# Minibinder interface review: arsenate reductase

The target was arsenate reductase from Bacillota.

Target sequence: MKETLFIGYPKCSTCQKAYQALENLGIHATYRDITKDNPTKEEIQSWIDQGVSLDKLFNTSGMKYRELNVKEKRQSASQKELIELLASDGMLVKRPIVIQGDTIIVGKKEKEYALLEKA

Starting binder sequence: NKLSDDEIVDEFKKFFDKHVSFEDIEDDEEDLADAFENFADEYFEYMIEEAKKKGDKELVDSYKQMAQKAKTDKKFHSILMKTFLEMHRIYNQ

A model of the two together, with the target as the first chain:
């Protein structure tokens, strides 16, 4: 039986809608708060190794992204430095992230959620 | 004492100008809709915290009410989303 992990921010409307979409599909995910238990460097590296694009992991519409001048940092920083940046502040990380076995879905992708295994 | 829809729309535009980096937001409909939701959440969260810092409990309650209205009132939600989309279009000219 594959467990489903939902990494999101409880106050985020997109995360609330995505979680409800999983529940409506019969997928009962464990909720991990991205701001309290943010992704580790090791987790982010593992996701990239599994094919997740580093560029897609940034919360570019968020206030922290602009405040910390992440766009400029992305132009000059190494991949290792960018992974450390994402791990340092969960508000910089794109959310929600849904993980089931080897499947990692970044963002609210309801069509992809429909392909996940039910509990 | 409640805030008006027009006041929220005007503030929403100003917050948008100050706080969003558009160069990395894709034009795909789903990604843009998600960007709107994220931005709206951050806008209301920011304004609620600013009102708390001022000790203005009535204003805190007003922003909480407007945040809930943005989720539940289809007309108000649509106005805010259209505002976001128009500003995104302007920035990418």
């Amino acid at each position: 039986m594959k467990e489903t992990l939902f990494i999101g921010y409880p106050k985020c409307s997109t995360c609330q809608k995505a979680y409800q979409a999983l529940e409506n599909l019969g997928i009962h995910a464990t909720y991990r708060d991205i701001t309290k238990d943010n992704p580790t460097k090791e987790e982010i590296q593992s996701w990239i190794d599994q094919g997740v694009s580093l560029d897609k992991l940034f919360n570019t519409s968020g206030m922290k992204y602009r405040e910390l001048n992440v766009k400029e940092k992305r132009q000059s920083a190494s991949q290792k430095e960018l992974i450390e940046l994402l791990a340092s502040d969960g508000m910089l990380v794109k959310r929600p992230i849904v993980i089931q076995g080897d499947t990692i879905i970044v963002g609210k992708k309801e069509k992809e959620y429909a392909l996940l295994e039910k509990a | 004492n409640k805030l008006s829809d027009d006041e929220i729309v005007d503030e929403f535009k100003k917050f948008f100008d100050k706080h969003v980096s558009f160069e990395d937001i894709e034009d795909d409909e789903e990604d843009l809709a998600d960007a709107f939701e994220n931005f709206a959440d951050e806008y209301f969260e920011y304004m609620i915290e600013e009102a708390k810092k001022k000790g203005d409990k009535e204003l805190v309650d007003s922003y909480k009410q407007m945040a809930q209205k943005a989720k539940t009132d289809k007309k108000f939600h649509s106005i805010l989303m259209k505002t976001f989309l128009e500003m995104h279009r302007i920035y990418n000219q």

All structures and effects on binding described here were computed, not measured, and may be mistaken.

## The binder's loop and second helix

Round 1 combined p.Val20Ile and p.Ser21Val in the loop after the binder's first helix, and the modelled interface improved. Position 20 kept its backbone hydrogen bond to target Arg66. Whereas Ser21 had rested against target Tyr65 alone, Val21 also reached Arg66 and Lys71, whose long aliphatic stems can suit a small hydrophobic neighbour. Binder Asp24 gained a backbone hydrogen bond to target Thr60 and switched its salt bridge from Arg74 to Lys71. Neither mutation could be credited separately, and both entered the incumbent.

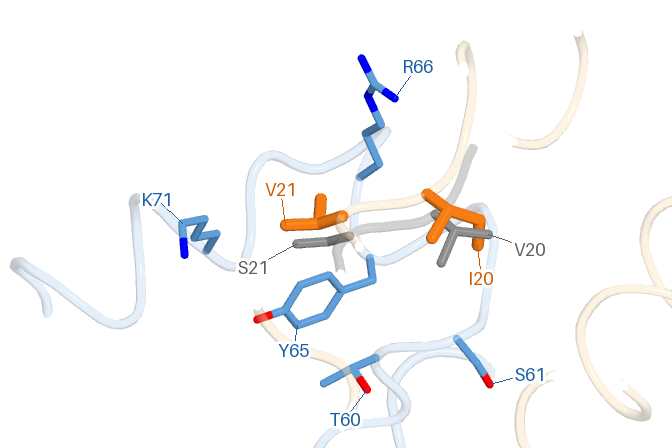
Binder mutations p.Val20Ile and p.Ser21Val, with old side chains in gray, new ones in orange, and target Thr60, Ser61, Tyr65, Arg66 and Lys71 in blue. These views use one predicted model apiece and draw its polar contacts as dashes; the text goes by what most predictions agree on, which may be fewer bonds.

In round 2, the loop mutation p.Glu23Lys ranked lower than the incumbent. Glu23 had lain against target Lys71 and formed a salt bridge with it, while the lysine made only glancing contact. Replacing an attraction with like charges probably explained the loss, which new packing of binder Asp41 against target Cys12 and Ser13 did not offset.

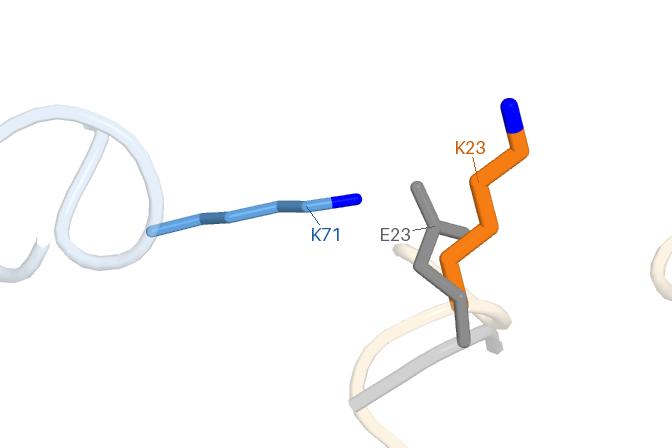
The p.Glu23Lys mutation beside target Lys71.

Round 3 paired p.Glu37Ser with p.Asp41Ile in the second helix, and the design was far less likely to bind, by the model. Glu37 had formed a salt bridge with target Lys17, and Asp41 had hydrogen-bonded to the backbone and side chain of target Ser13. Serine lacks the charge and isoleucine the polar atoms for those roles. The variant could not be placed reliably, and the blame could not be divided between the mutations.

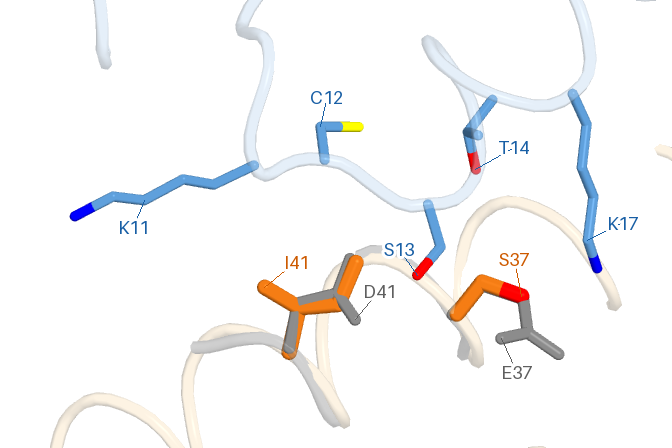
The p.Glu37Ser and p.Asp41Ile variant laid onto the earlier design's pose, with target Lys11, Cys12, Ser13, Thr14 and Lys17.

The loop mutation of round 4, p.Asp24Leu, was computed to be unfavorable. Aspartate had nestled among target Thr60, Tyr65 and Lys71, hydrogen-bonding to the threonine and tyrosine and pairing with the lysine's charge. Leucine merely grazed Thr60. Binder Phe22 and Glu23 picked up contacts, while Val21 lost target Tyr65, suggesting that the loop rearranged without making up for its polar anchor.

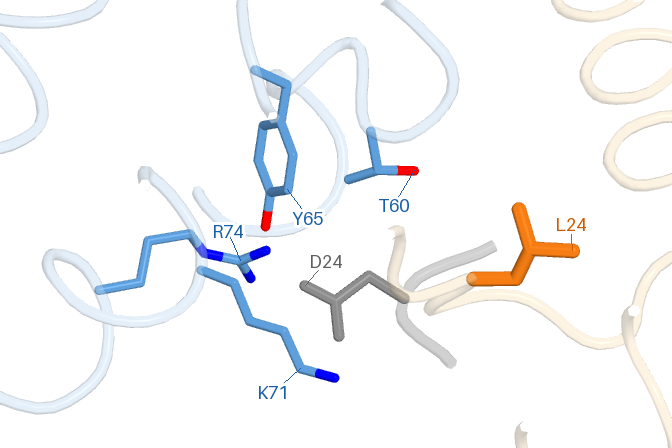
The p.Asp24Leu mutation among target Thr60, Tyr65, Lys71 and Arg74.

With p.Val21Ile in round 5, the modelled interface deteriorated sharply. From the binder's loop, valine had fitted against target Tyr65, Arg66 and Lys71, but isoleucine left no dependable binding arrangement. The site may have had no room for another methylene group, although no clash could be established.

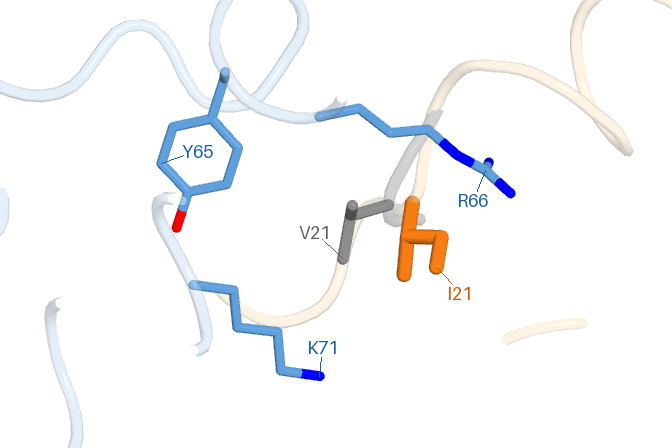
The p.Val21Ile mutation with target Tyr65, Arg66 and Lys71.

## The binder's helical faces

Round 6 placed p.Asp34Leu in the second helix and was predicted to destabilize the complex severely. Asp34 had contacted target Thr14 and Lys108, forming a salt bridge with the latter. With leucine, the binder's position became uncertain. A hydrocarbon side chain presumably made a poor partner for this polar, positively charged patch.

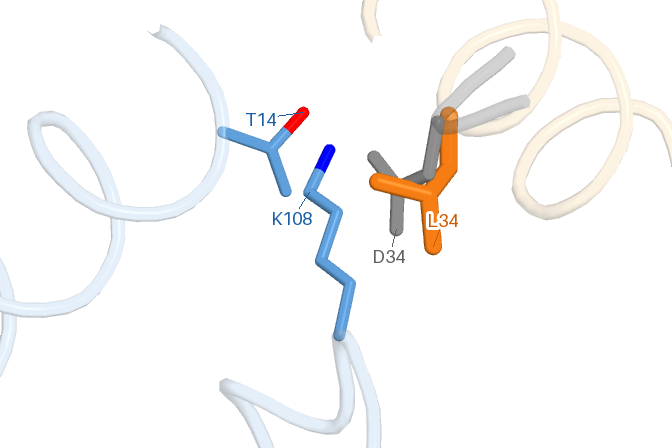
The p.Asp34Leu mutation near target Thr14 and Lys108.

On the same helix, p.Ala35His ranked far lower in round 7. Alanine had only brushed target Ser61, and the histidine variant yielded no trustworthy complex. Since there was little contact to lose, the likelier cause was a bulky ring in a space suited to a methyl group.

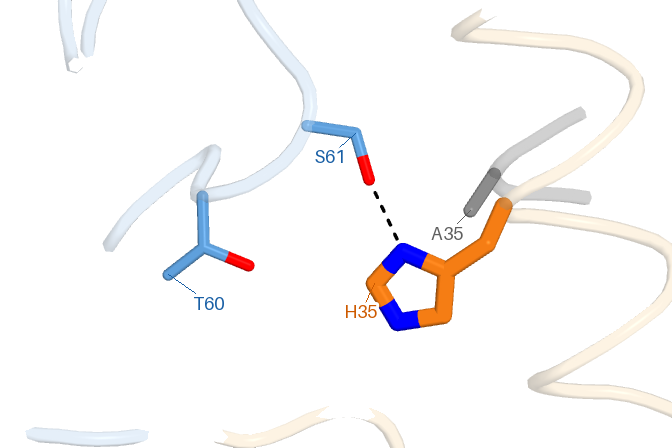
The p.Ala35His mutation beside target Thr60 and Ser61.

Round 8 tried p.Phe15His in the first helix, and the ranking was essentially unchanged. Either ring lay against target Met63, so the contact appeared to tolerate a more polar aromatic residue. Elsewhere, binder Asp41 gained packing and Glu42 a salt bridge to target Arg95, while binder Asp34 lost packing. The incumbent kept Phe15.

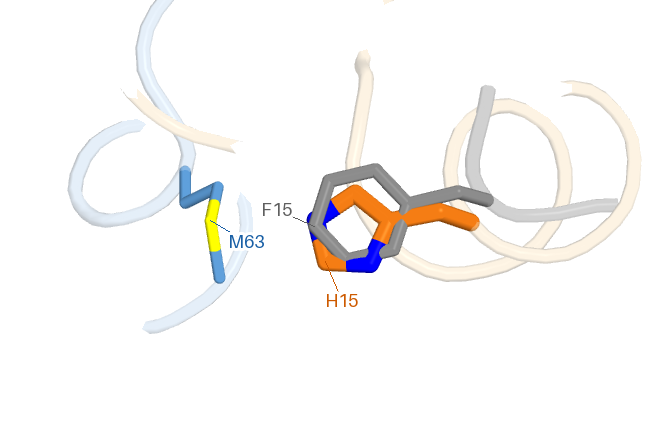
The p.Phe15His mutation with target Met63.

In round 9, p.Glu37Tyr in the second helix was computed to be strongly unfavorable. It removed the carboxylate that had paired with target Lys17, and no reliable placement emerged. As in round 3, losing this charge accompanied a large setback, here without a second mutation, though tyrosine's bulk may also have contributed.

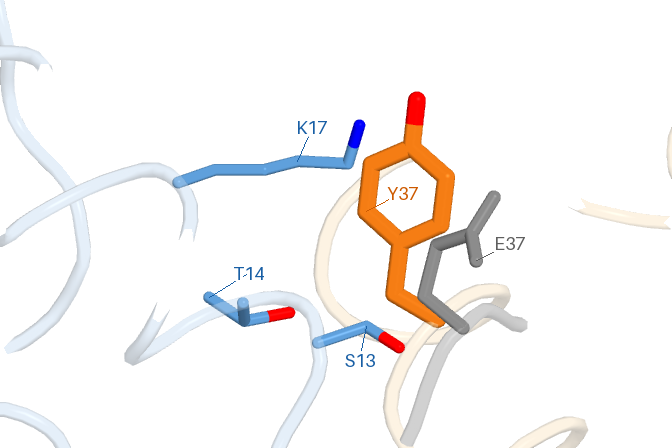
The p.Glu37Tyr mutation near target Ser13, Thr14 and Lys17.

## The junction of the first helix and the loop

The modelled interface deteriorated in round 10 with the loop mutation p.Ile25Asn. Isoleucine had leaned on target Ser61, whereas asparagine only skimmed Asp55 and Lys56. Binder Asp24 lost its hold on target Thr60 and its hydrogen bond to Tyr65, as binder Glu23 took up those partners and paired with target Arg74. The hydrophobic side chain may therefore have kept the loop in register.

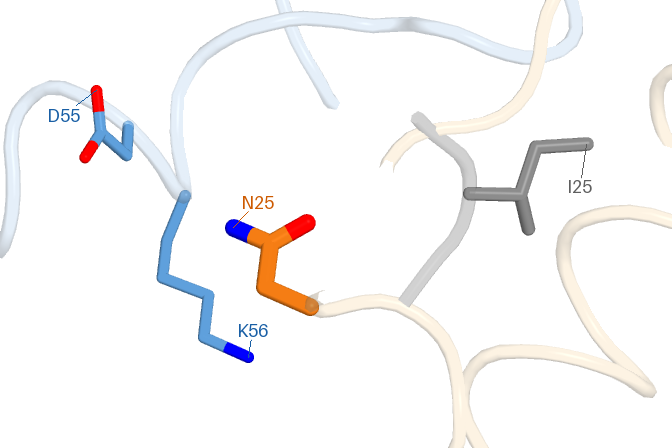
The p.Ile25Asn mutation, with the old binder laid onto the new pose, near target Asp55 and Lys56.

Round 11 introduced p.Lys18Asp near the end of the first helix, making the design less likely to bind, by the model. Lys18 had hydrogen-bonded to target Arg66 through its backbone, and the variant had no well-defined pose. Aspartate could supply the same backbone atoms, so that contact did not explain the result.

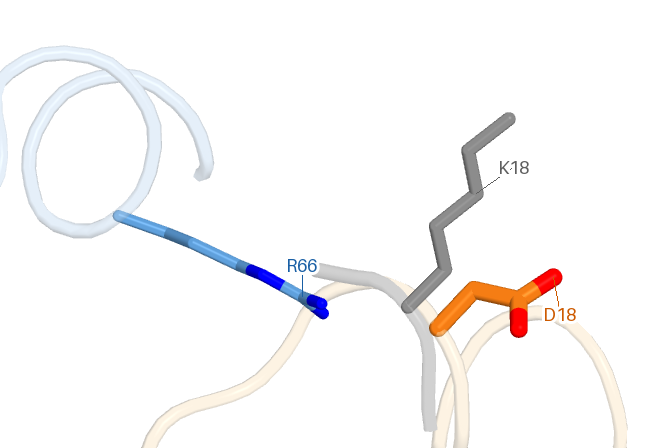
The p.Lys18Asp mutation with target Arg66.

At the adjacent position, p.His19Met was predicted to destabilize the complex in round 12. Histidine had sat against target Met63, but with methionine the docking was too uncertain to interpret. A flexible chain perhaps substituted poorly for the flat ring. The round 1 design remained the incumbent.

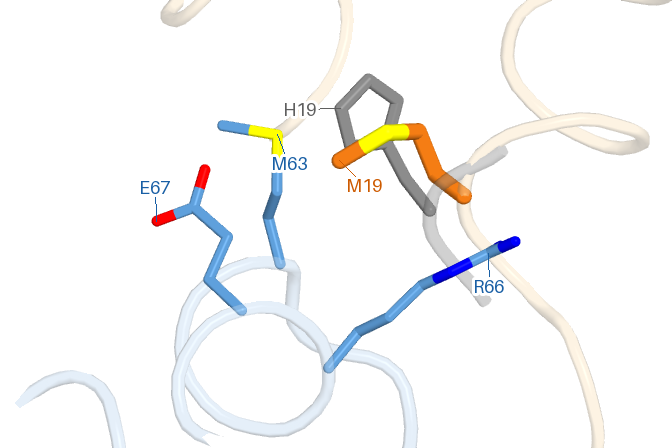
The p.His19Met mutation near target Met63, Arg66 and Glu67.

## The second helix and the target's loops

Round 13 made p.Asp31Glu in the second helix, and the variant ranked higher. Aspartate had formed a salt bridge with target Lys109; glutamate kept it and also engaged Lys94. The extra methylene plausibly let the same charge reach both loop lysines. This design became the incumbent.

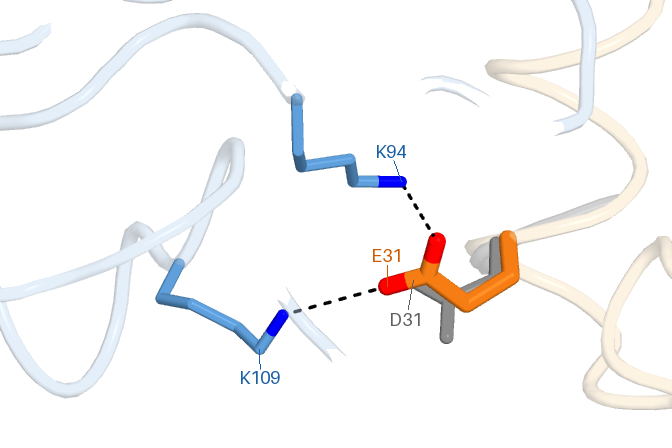
The p.Asp31Glu mutation with target Lys94 and Lys109.

Further along that helix, p.Phe39Ser greatly improved the modelled interface in round 14. Phenylalanine had pressed against target Ser61 and Gly62. Serine instead hydrogen-bonded to the backbone of Ser61, and binder Ile25 gained contact with target Thr60. A small hydroxyl-bearing residue probably suited this loop's exposed backbone better than a large nonpolar ring, and may have let it settle closer. The mutation was carried forward.

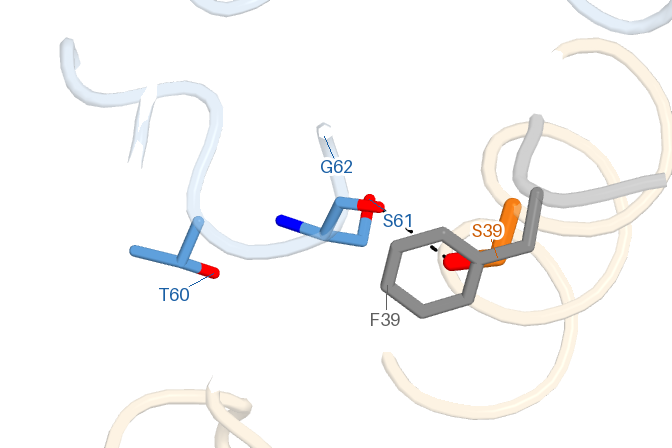
The p.Phe39Ser mutation beside target Thr60, Ser61 and Gly62.

Round 15 repeated p.Ala35His on the new incumbent, where it was computed to be highly unfavorable. Unlike alanine, with its faint touch on target Ser61, histidine lay against both Thr60 and Ser61. Binder Ile25 lost those same partners, however, and the salt bridge to target Lys71 passed from binder Asp24 to Glu23. A new bridge from binder Glu30 to target Lys108 did not compensate. The ring seemed to crowd out the binder's own loop, consistent with round 7.

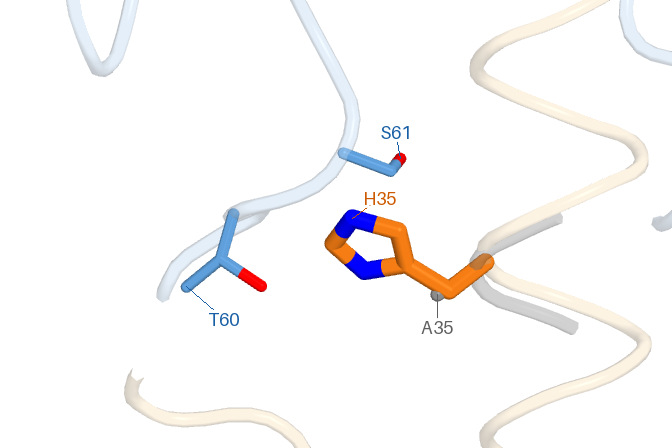
The p.Ala35His mutation with target Thr60 and Ser61.

## The periphery and the patch around target Met63

In round 16, p.Ile79Thr in the fourth helix was computed to be roughly neutral. Neither residue made a persistent contact with the target. Binder Glu45 lost its salt bridge to target Lys11 at no evident cost, and the incumbent stood.

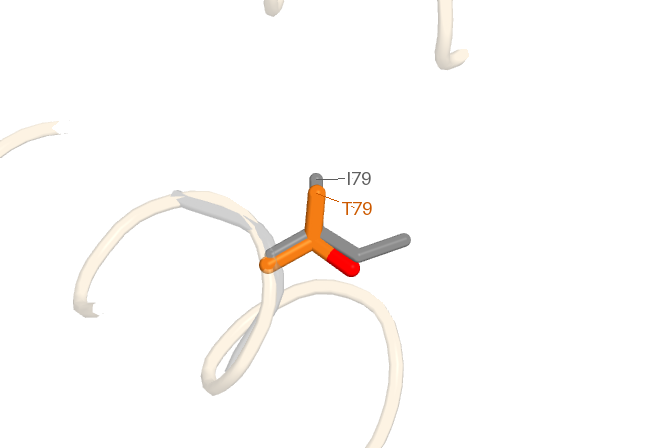
The p.Ile79Thr mutation, with no target residue near enough to draw.

Round 17 brought p.Phe16Leu to the first helix and was predicted to stabilize the complex. Phenylalanine had made marginal contact with target Arg66, and leucine had no lasting contact, so the interface contacts did not explain the gain. Altered packing within the binder was one possibility. Leu16 joined the incumbent.

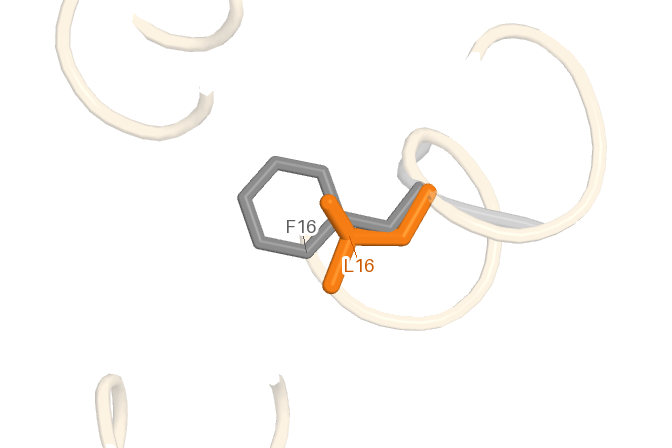
The p.Phe16Leu mutation, with no target residue within drawing range.

The ranking hardly moved in round 18 with p.Asp56Asn. This binder loop position had no consistent target partner before or after, which probably made its charge unimportant. The mutation was not retained.

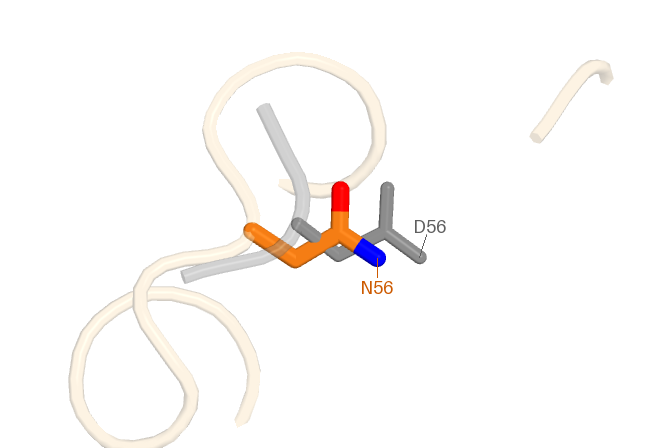
The p.Asp56Asn mutation, with no target residue close enough to show.

Round 19 tested p.Tyr46Phe in the second helix, leaving the design about as likely to bind, by the model. Both rings rested against target Met63, implying that the hydroxyl added little. Tyr46 stayed.

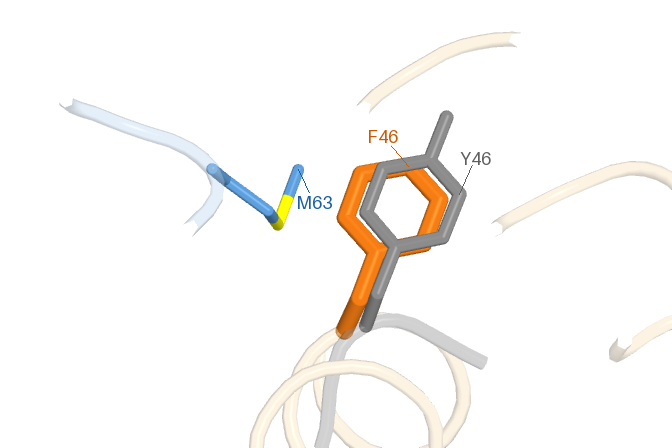
The p.Tyr46Phe mutation beside target Met63.

## The interface as a whole

The best design was the round 17 incumbent, carrying p.Phe16Leu, p.Val20Ile, p.Ser21Val, p.Asp31Glu and p.Phe39Ser. It ranked far higher than the start, and its interface was predicted with confidence.

Final binder sequence: NKLSDDEIVDEFKKFLDKHIVFEDIEDDEEELADAFENSADEYFEYMIEEAKKKGDKELVDSYKQMAQKAKTDKKFHSILMKTFLEMHRIYNQ

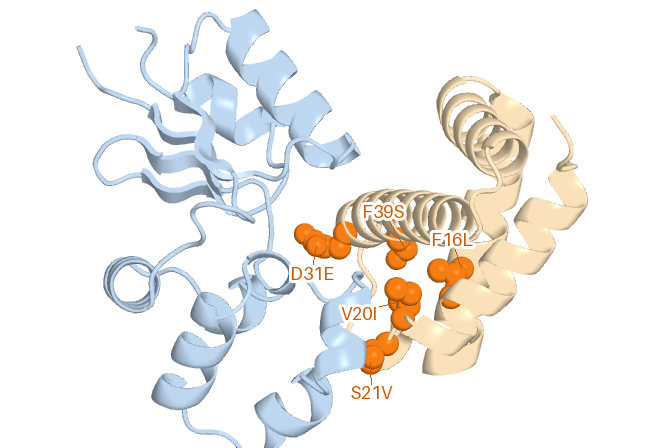
The whole final complex, with the target in pale blue, the binder in pale orange, and side chains that differ from the start as orange spheres.

The predictions favored a close, polar fit around the target loop from Asn59 to Gly62. Binder Asn38 hydrogen-bonded to target Asn59, Ser61 and Arg95, while binder Ser39 and Ala35 were preferred to bulky rings. Binder Glu42 bonded to the backbone of target Met63, whose side chain met the rings of binder Phe15, His19 and Tyr46. The alternative rings tried at 15 and 46 were tolerated, but methionine at 19 was not. In the binder's loop, the preferred combination was a compact valine at 21, a hydrogen-bonding aspartate at 24 and a hydrophobic isoleucine at 25.

Around that centre, the predictions favored acidic binder residues facing target lysines: Asp24 with Lys71, Glu26 with Lys56, the longer Glu31 with Lys94 and Lys109, and Glu45 with Lys11. Binder Asp41 supplied hydrogen bonds to target Ser13. Binder Glu23, Asp34 and Glu37 were not among the final contacts, but replacing them had been unfavorable, as had aspartate at 18. The main changes to avoid, by the model, were removing or reversing those acidic charges, making position 25 polar, and putting residues larger than valine at 21 or bulky rings at 35 and 39.